Scientist: This site has a phenylalanine on a strand, right next to an arginine, with a helix and a long loop nearby. The target is a dinitrogenase iron-molybdenum cofactor biosynthesis domain-containing protein from Thermodesulfobacteriota.

Its sequence is: MNIAIAVDGDSMESTVAEQFELCRNLLIVNAETMGVTTIPNAEKSLDLAGQKLAESVLQYDCEAVITCLIRPTAFELIAGACVTRFLGKGLDATTAMELMHSNRLELIRDANGGQSCGGAHHHH

The starting binder is: ESRRRRRRRRRREFALRYLERTLAPLPPLLEKAARSGDPDDWRQVARLIDVIDDLIRIMAYDARAQ

Predicted starting complex, target first:
Amino acid sequence: MNIAIAVDGDSMESTVAEQFELCRNLLIVNAETMGVTTIPNAEKSLDLAGQKLAESVLQYDCEAVITCLIRPTAFELIAGACVTRFLGKGLDATTAMELMHSNRLELIRDANGGQSCGGAHHHH
Amino acid sequence: ESRRRRRRRRRREFALRYLERTLAPLPPLLEKAARSGDPDDWRQVARLIDVIDDLIRIMAYDARAQ
């Protein structure tokens, strides 16, 4: 099982990126071995970066991705492939992954990191 | 192809297991709140239901993409 984590650094001690498309690296973490593959974000255009990062999520057969804000282009590619999106705001990658494994990590409901003042759910 | 179908199945199974683990404490939490008369117990139930609602909505959203 692989988990993708967008980070503002190059290791599991790095902070989860505040925006997927602006991450320094995407970390592909094997949850069984804790082996890490580091994928640099080399693109300047936000939508092209998001597309390329999302393609890496799929290429490495990830079941989930951890980030904060994420634009609609990448969100739809990831959601369309049934990859779960988790919110890692204010966490380093190691802590975010621990919370995911203990069922205490929030999910990203909407592109651009959720918009409702009433928490994850507002009356609809 | 069958490899792509297996990957999507594994991804959906990951999300379902996450939901099942999140649901597991709900029945005992409801029983505690019903007996206690403590508003904090009902607030804990409400928070858990909000998380479960988010998970279900995300799973429903993802289901349209198959």
């Amino acid at each position: 099982m692989n988990i993708a984590i967008a980070v503002d650094g190059d290791s599991m001690e790095s902070t989860v990126a505040e925006q997927f498309e602006l991450c320094r690296n995407l970390l592909i973490v094997n949850a069984e071995t804790m082996g890490v593959t580091t994928i640099p974000n080399a693109e300047k255009s936000l939508d092209l970066a998001g597309q390329k990062l999302a393609e890496s999520v799929l290429q490495y057969d990830c079941e989930a991705v951890i980030t904060c804000l994420i634009r609609p282009t990448a969100f739809e590619l990831i959601a369309g492939a049934c990859v779960t999106r988790f919110l890692g705001k204010g966490l380093d990658a190691t802590t975010a992954m621990e919370l995911m494994h203990s069922n205490r990590l929030e999910l990203i409901r909407d592109a651009n990191g959720g918009q409702s003042c009433g928490g994850a759910h507002h009356h609809h | 192809e069958s490899r792509r179908r297996r990957r999507r199945r594994r991804r959906r199974e990951f999300a379902l297991r996450y939901l099942e683990r999140t649901l597991a404490p709900l029945p005992p939490l409801l029983e505690k709140a019903a007996r206690s008369g403590d508003p904090d117990d009902w607030r804990q139930v409400a928070r858990l239901i909000d998380v479960i609602d988010d998970l279900i909505r995300i799973m429903a959203y993802d289901a349209r993409a198959q």

How do they meet?

Colleague: Every structure and binding verdict here comes from computation, not experiment. That phenylalanine is the target's F86, and the binder's first helix lays F14 and Y18 against it, while arginines face the target's acidic D61 and E63. The second helix runs past the target's R85, L107 and R109. Each step makes substitutions in the binder and is compared with the parent sequence, the best so far.

Scientist: What does R12I/R21L/R57E/D62E do?

Colleague: Predicted binding is weaker. On the second helix, E62 keeps the salt bridge to the target's R85, and E57 moves from the target's H124 to R109. On the first, I12 still meets the target's C82, but L21 only grazes N103, and the binder's Y18 and T22 lose their hydrogen bonds to it. That loosening may contribute, though no substitution is isolated.

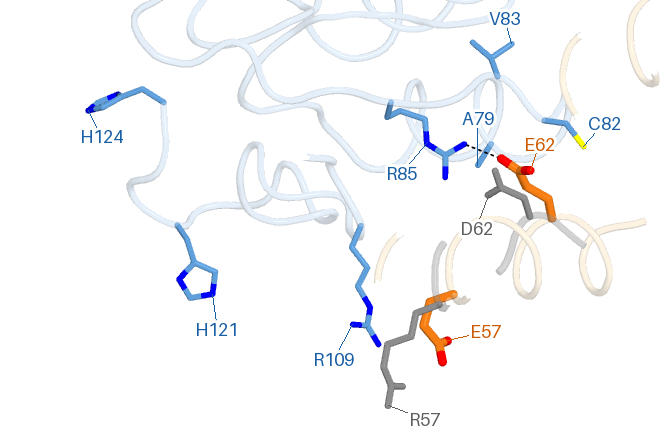
D62E and R57E near the target's C82, R85 and R109, with old side chains gray, new ones orange and target residues blue. These views use one predicted model apiece and draw its polar contacts as dashes; some don't hold up in repeat predictions, and the text doesn't count them.

Scientist: And R8M/R11L?

Colleague: It scores far below the parent sequence, and the model cannot place it reliably. R8 donated a hydrogen bond to the backbone of the target's G80. R11 bonded to the backbone of the target's C62 and A81 and paired with D61. Greasy side chains can do none of this, which plausibly explains the drop.

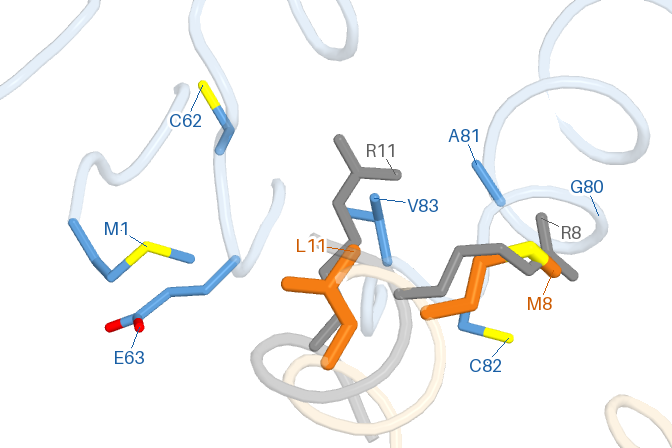
R11L and R8M beside the target's C62, E63, G80 and A81.

Scientist: How about R8F/D54W/L55V/D62N?

Colleague: That is a much poorer predicted binder, with no dependable placement. It gives up R8's backbone bond and the charge pairing D62 with the target's R85. It also shortens L55, which lay against the target's L107, and puts a bulky ring near R109. The blame cannot be divided.

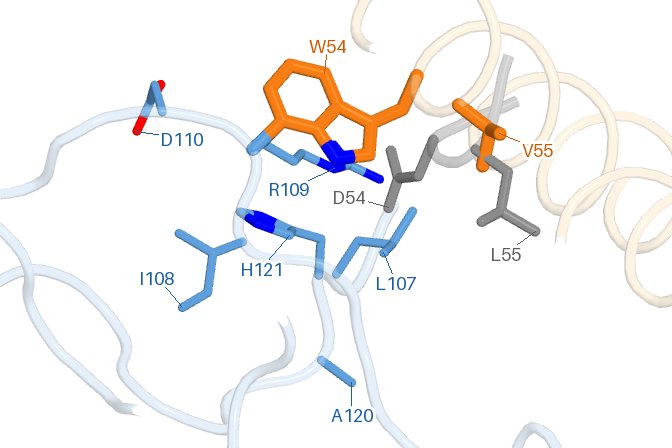
D54W and L55V near the target's L107, R109 and H121.

Scientist: What happens with F14L/L55I?

Colleague: It is less likely to bind, by the model, and it docks differently. F14's ring nestled among the target's M1, E63, A64, T84 and F86, whereas L14 rests against the target's D61. I55 trades the target's L107 for a faint touch on T84. Leucine may be too small to hold the ring's place, but both changes could contribute.

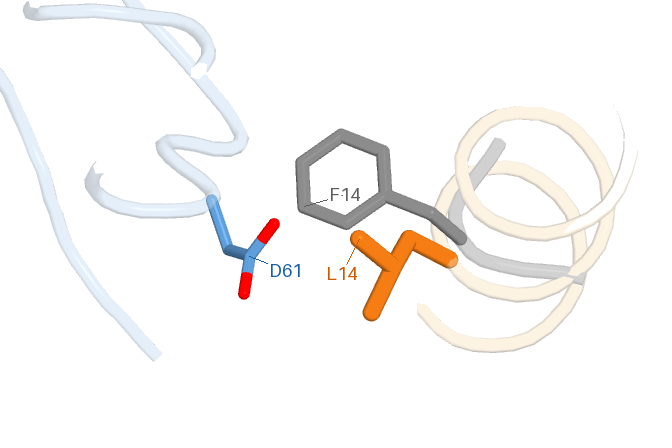
F14L and the target's D61, with the old binder laid onto the new pose.

Scientist: Does R12K/I58Y change anything?

Colleague: The two designs score about level. K12 keeps the contact with the target's C82. I58 leaned on the target's L107 and R109, and Y58 spreads further, hydrogen bonding to R85. Meanwhile the binder's Y61 loses its bond to the target's E76, so gains and losses may cancel.

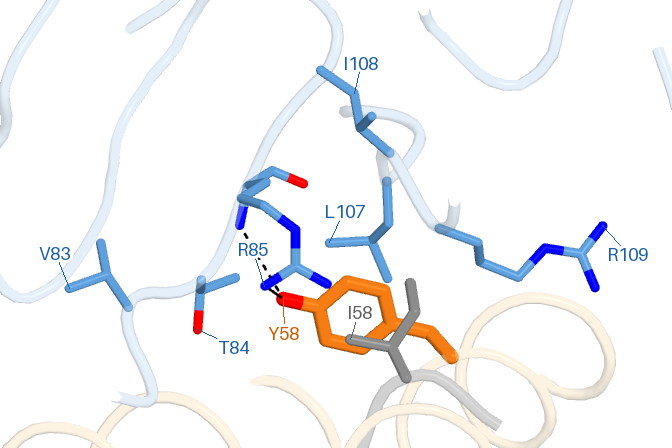
I58Y among the target's T84, R85, L107, I108 and R109.

Scientist: What about Y18L/R57H?

Colleague: Predicted binding is essentially unchanged. L18 stays on the target's F86 but gives up the tyrosine's contacts with M100, N103 and L105. H57 hydrogen bonds to the target's R109, as the binder's D53 forms a salt bridge there. Either leucine's hydrophobic contact suffices, or the second helix compensates.

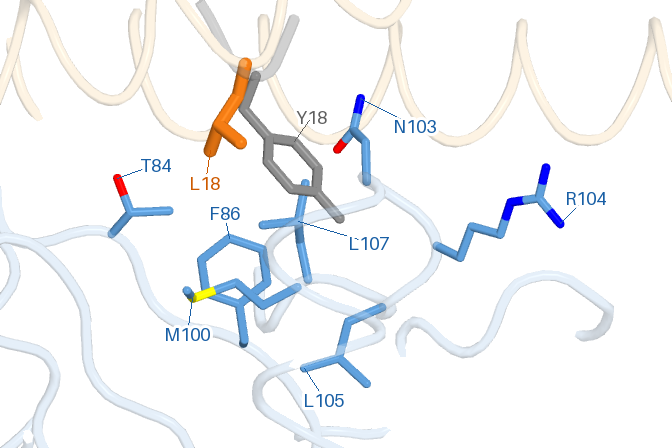
Y18L beside the target's F86, M100, N103 and L105.

Scientist: And R7N alone?

Colleague: It ties with the parent sequence. R7's salt bridge to the target's D61 becomes a hydrogen bond, and the binder's R3 supplies a new bridge. Neighboring arginines seem able to cover for each other at this acidic spot.

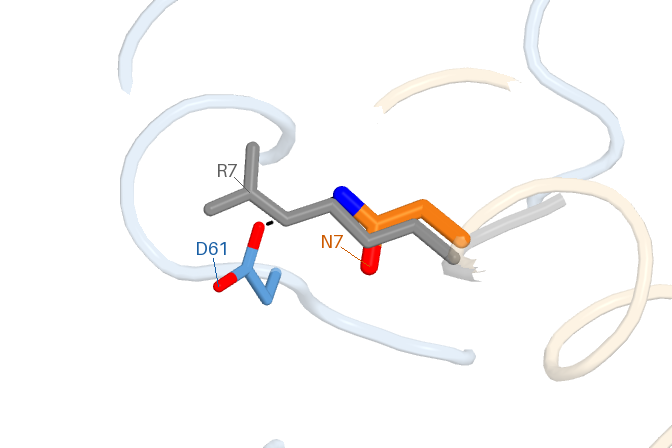
R7N next to the target's D61.

Scientist: How does R7P/F14S/A15T/R57K fare?

Colleague: Predicted binding is much weaker, and no trustworthy complex emerges. Serine cannot fill the space F14 occupied beside the target's F86, and proline tends to disrupt a helix. Both are reasonable suspects. A15 only skimmed the target's T84 and R57 met its H124, but neither of those changes is cleared.

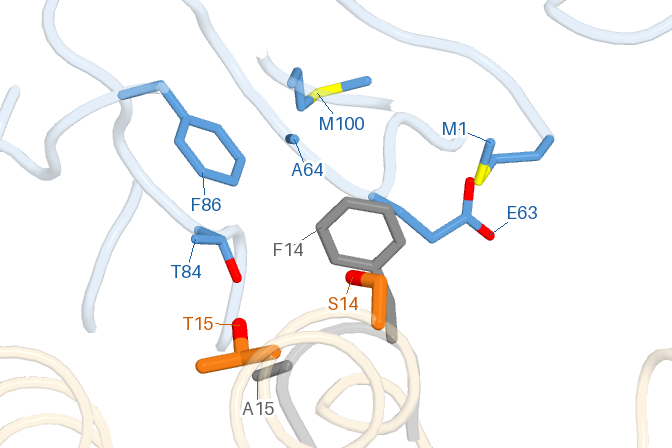
F14S and A15T near the target's A64, T84 and F86, with the variant laid onto the earlier design's pose.

Scientist: What does I58Q give?

Colleague: A better predicted binder, which becomes the parent sequence. Isoleucine offered only nonpolar contact with the target's L107 and R109. Glutamine hydrogen bonds to the backbone of the target's R85 and I108, and to R85's side chain. Its amide both donates and accepts, which probably suits the open backbone where strand and loop meet. Tyrosine reached R85 too, but lacked the bond to I108.

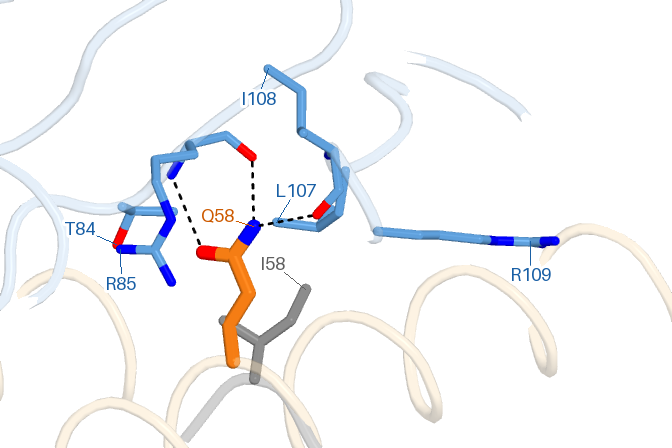
I58Q between the target's R85, L107, I108 and R109.

Scientist: What about R21E/T22S?

Colleague: It scores much the same. E21 hydrogen bonds to the target's N103, as R21 does in the parent sequence, and S22 is as marginal there as threonine. An uncharged amide can partner either charge, which may explain the indifference.

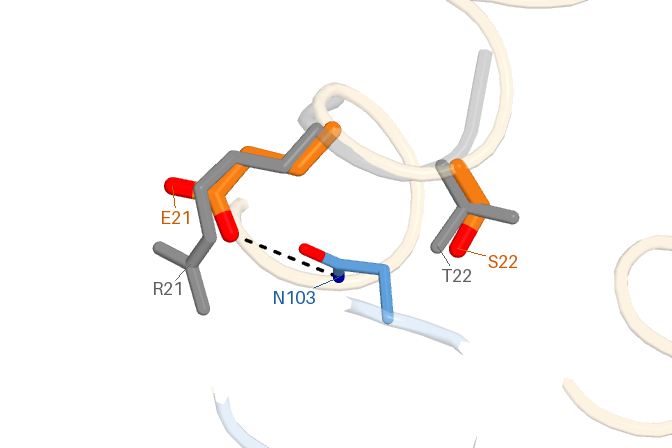
R21E and T22S beside the target's N103.

Scientist: And R11H/R21K/Q58Y/Y61E?

Colleague: By the model it is far less likely to bind, and its position is unresolved. Histidine lacks R11's reach toward the backbone of the target's C62 and A81, and the Q58 amide is gone. Glutamate replaces the ring that lay on the target's F75 and A79, bringing negative charge toward E76. Any of these could hurt, while K21 is a milder change.

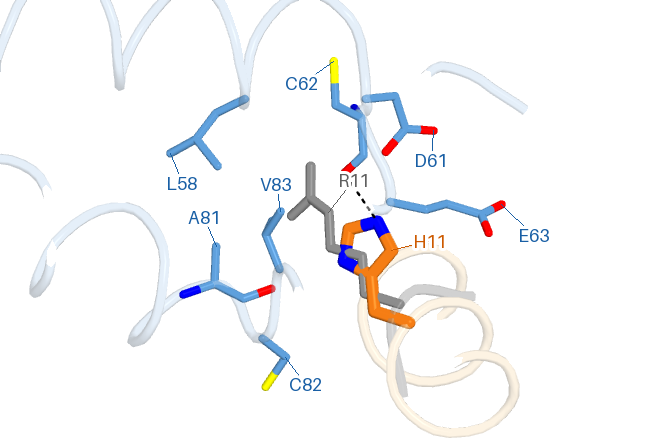
R11H near the target's C62, E63, A81 and V83.

Scientist: How does V51I/L55T compare?

Colleague: Predicted binding is stronger, so both substitutions join the parent sequence. V51 hardly reached the target's L105 and L107, whereas the larger I51 rests against R104. T55 pulls back from the target's L107, and the binder's D53 gains a salt bridge to R109. The second helix may fit the loop better this way.

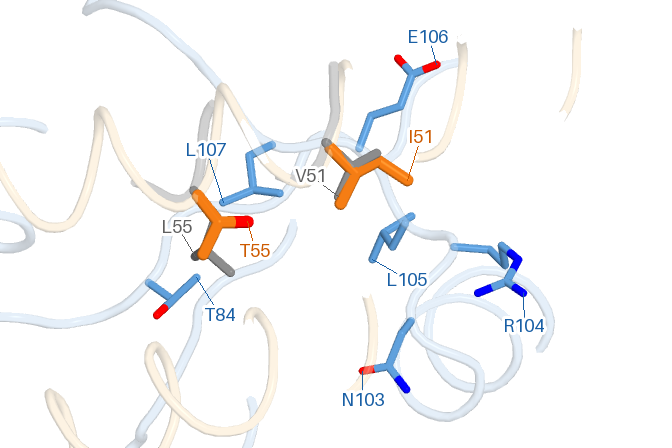
V51I and L55T along the target's R104, L105, E106 and L107.

Scientist: What of R21G/D62N?

Colleague: There is no real difference in score. G21 gives up most contact with the target's N103. N62 stays against the target's C82 and turns the salt bridge with R85 into a hydrogen bond. A neutral polar partner appears to be enough there.

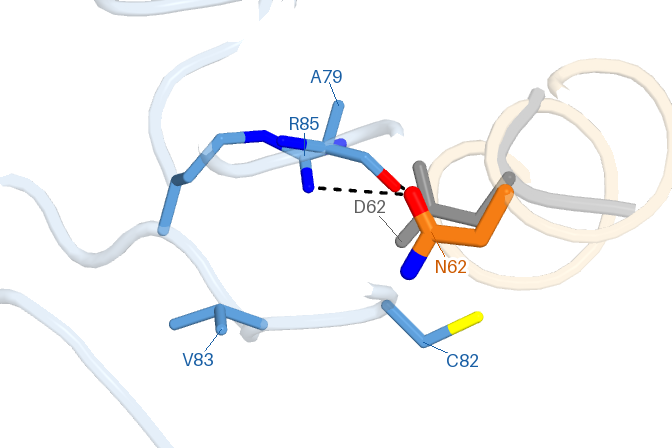
D62N beside the target's A79, C82 and R85.

Scientist: And Y18D?

Colleague: It falls far below the parent sequence in score, with no reliable docking. Y18 covered the target's F86, M100 and N103 and bonded to the backbone of R104 and L105. Aspartate puts a short, charged group against a largely greasy patch. Since leucine was tolerated alongside R57H, the likely need is hydrophobic cover.

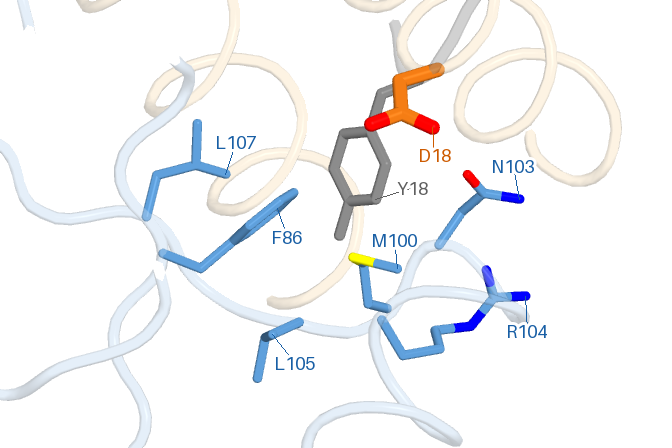
Y18D near the target's F86, M100 and L105, with the variant laid onto the earlier design's pose.

Scientist: What does R7K do?

Colleague: Predicted binding holds steady. Lysine keeps both the contact and the salt bridge with the target's D61. As with asparagine, nothing seems to call for arginine in particular.

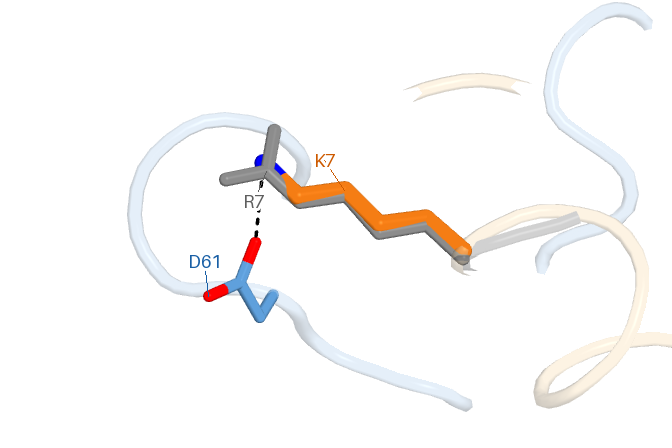
R7K next to the target's D61.

Scientist: How about D53S/T55L?

Colleague: It is an equally good predicted binder. S53 loses the salt bridge to the target's R109, while L55 regains contact with L107. These may offset each other, or neither may matter much. That hints that I51 drove the earlier gain, without proving it.

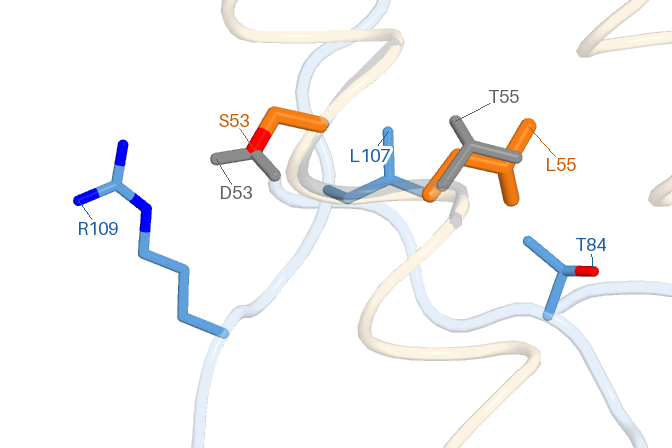
T55L and D53S near the target's T84, L107 and R109.

Scientist: And R21S/T22D?

Colleague: Predicted binding is far weaker. Yet S21 still lies against the target's N103, D22 brushes it as threonine did, and only the bridge from the binder's D53 to the target's R109 disappears. The contacts do not explain so large a drop. Position 21 has tolerated glutamate and glycine, so suspicion leans toward the aspartate.

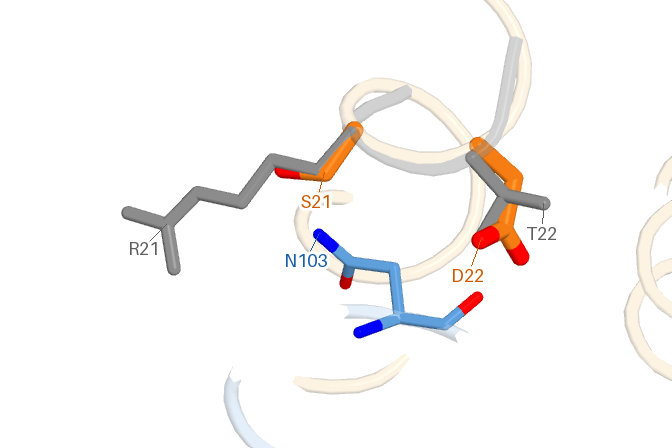
R21S and T22D beside the target's N103.

Scientist: What comes of R21G/P25V/L48Q/R57Y?

Colleague: It scores above the parent sequence and replaces it. L48 leaned on the target's R104, whereas Q48 hydrogen bonds to the backbone of N103. R57 had no lasting partner, but Y57 lies against the target's R109 and bonds to D110. G21 and V25 only skim the target, and the binder's R47 gains a salt bridge to the target's E106. A fuller grip on this loop is a plausible cause, though no substitution earns the credit alone.

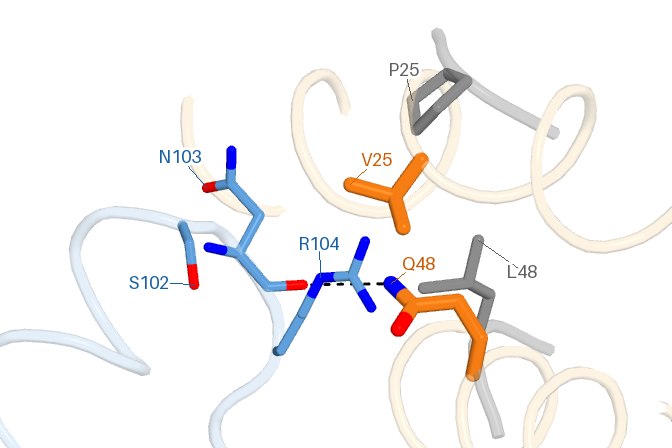
L48Q and P25V near the target's S102, N103 and R104.

Scientist: And D54L/D62N?

Colleague: It is about as likely to bind, by the model, so the parent sequence stays. L54 swaps a salt bridge to the target's R109 and a hydrogen bond to H121 for nonpolar contact with L107 and R109. N62 again hydrogen bonds to the target's R85. Neither negative charge looks essential.

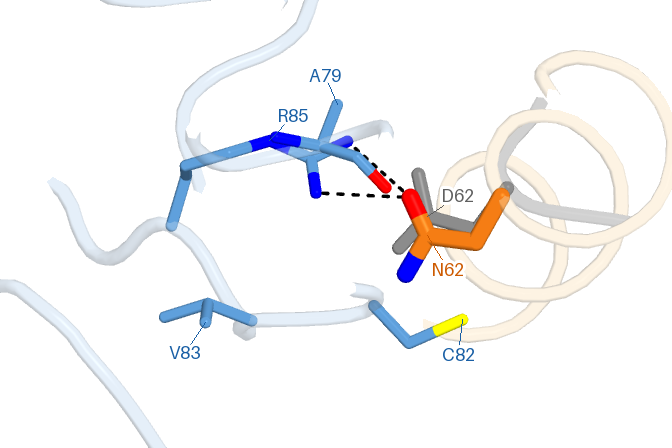
D62N with the target's C82, V83 and R85.

Scientist: Which design is best overall?

Colleague: The one carrying R21G/P25V/L48Q/V51I/L55T/R57Y/I58Q. It is a far better predicted binder than the start, and its modelled interface is confident.

Its sequence is: ESRRRRRRRRRREFALRYLEGTLAVLPPLLEKAARSGDPDDWRQVARQIDIIDDTIYQMAYDARAQ

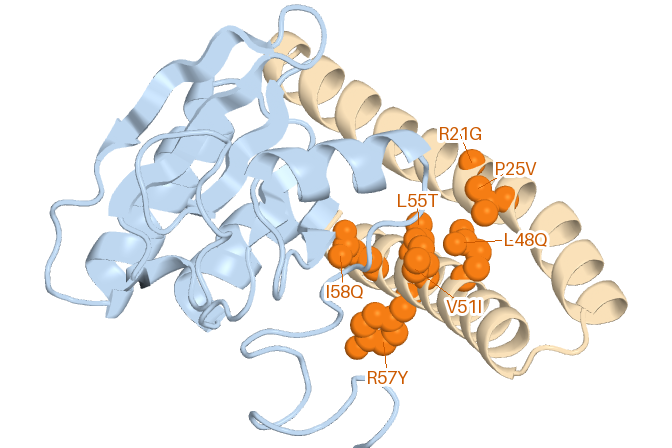
The final complex, with the target pale blue, the binder pale orange and side chains that differ from the start as orange spheres.

Scientist: So what does this target want from a binder?

Colleague: On the first helix, the predictions favor an aromatic ring at position 14 and a large hydrophobic side chain at 18, both covering the target's F86. They also favor arginines at 8 and 11, bonding to the backbone around the target's G80, A81 and C62, though the evidence for 8, 11 and 14 comes from combined substitutions.

On the second helix, the clearest preference is glutamine at 58, linking the backbone of the target's R85 and I108. The best design also holds the target's loop with Q48, I51 and Y57, and keeps Y61 against the target's F75. Binder positions 7 and 21 accept varied side chains, and 62 can be acidic or an amide.

The predictions argue against aspartate at 18, and more tentatively against aspartate at 22, shrinking the ring at 14, or replacing the backbone-binding arginines with greasy residues.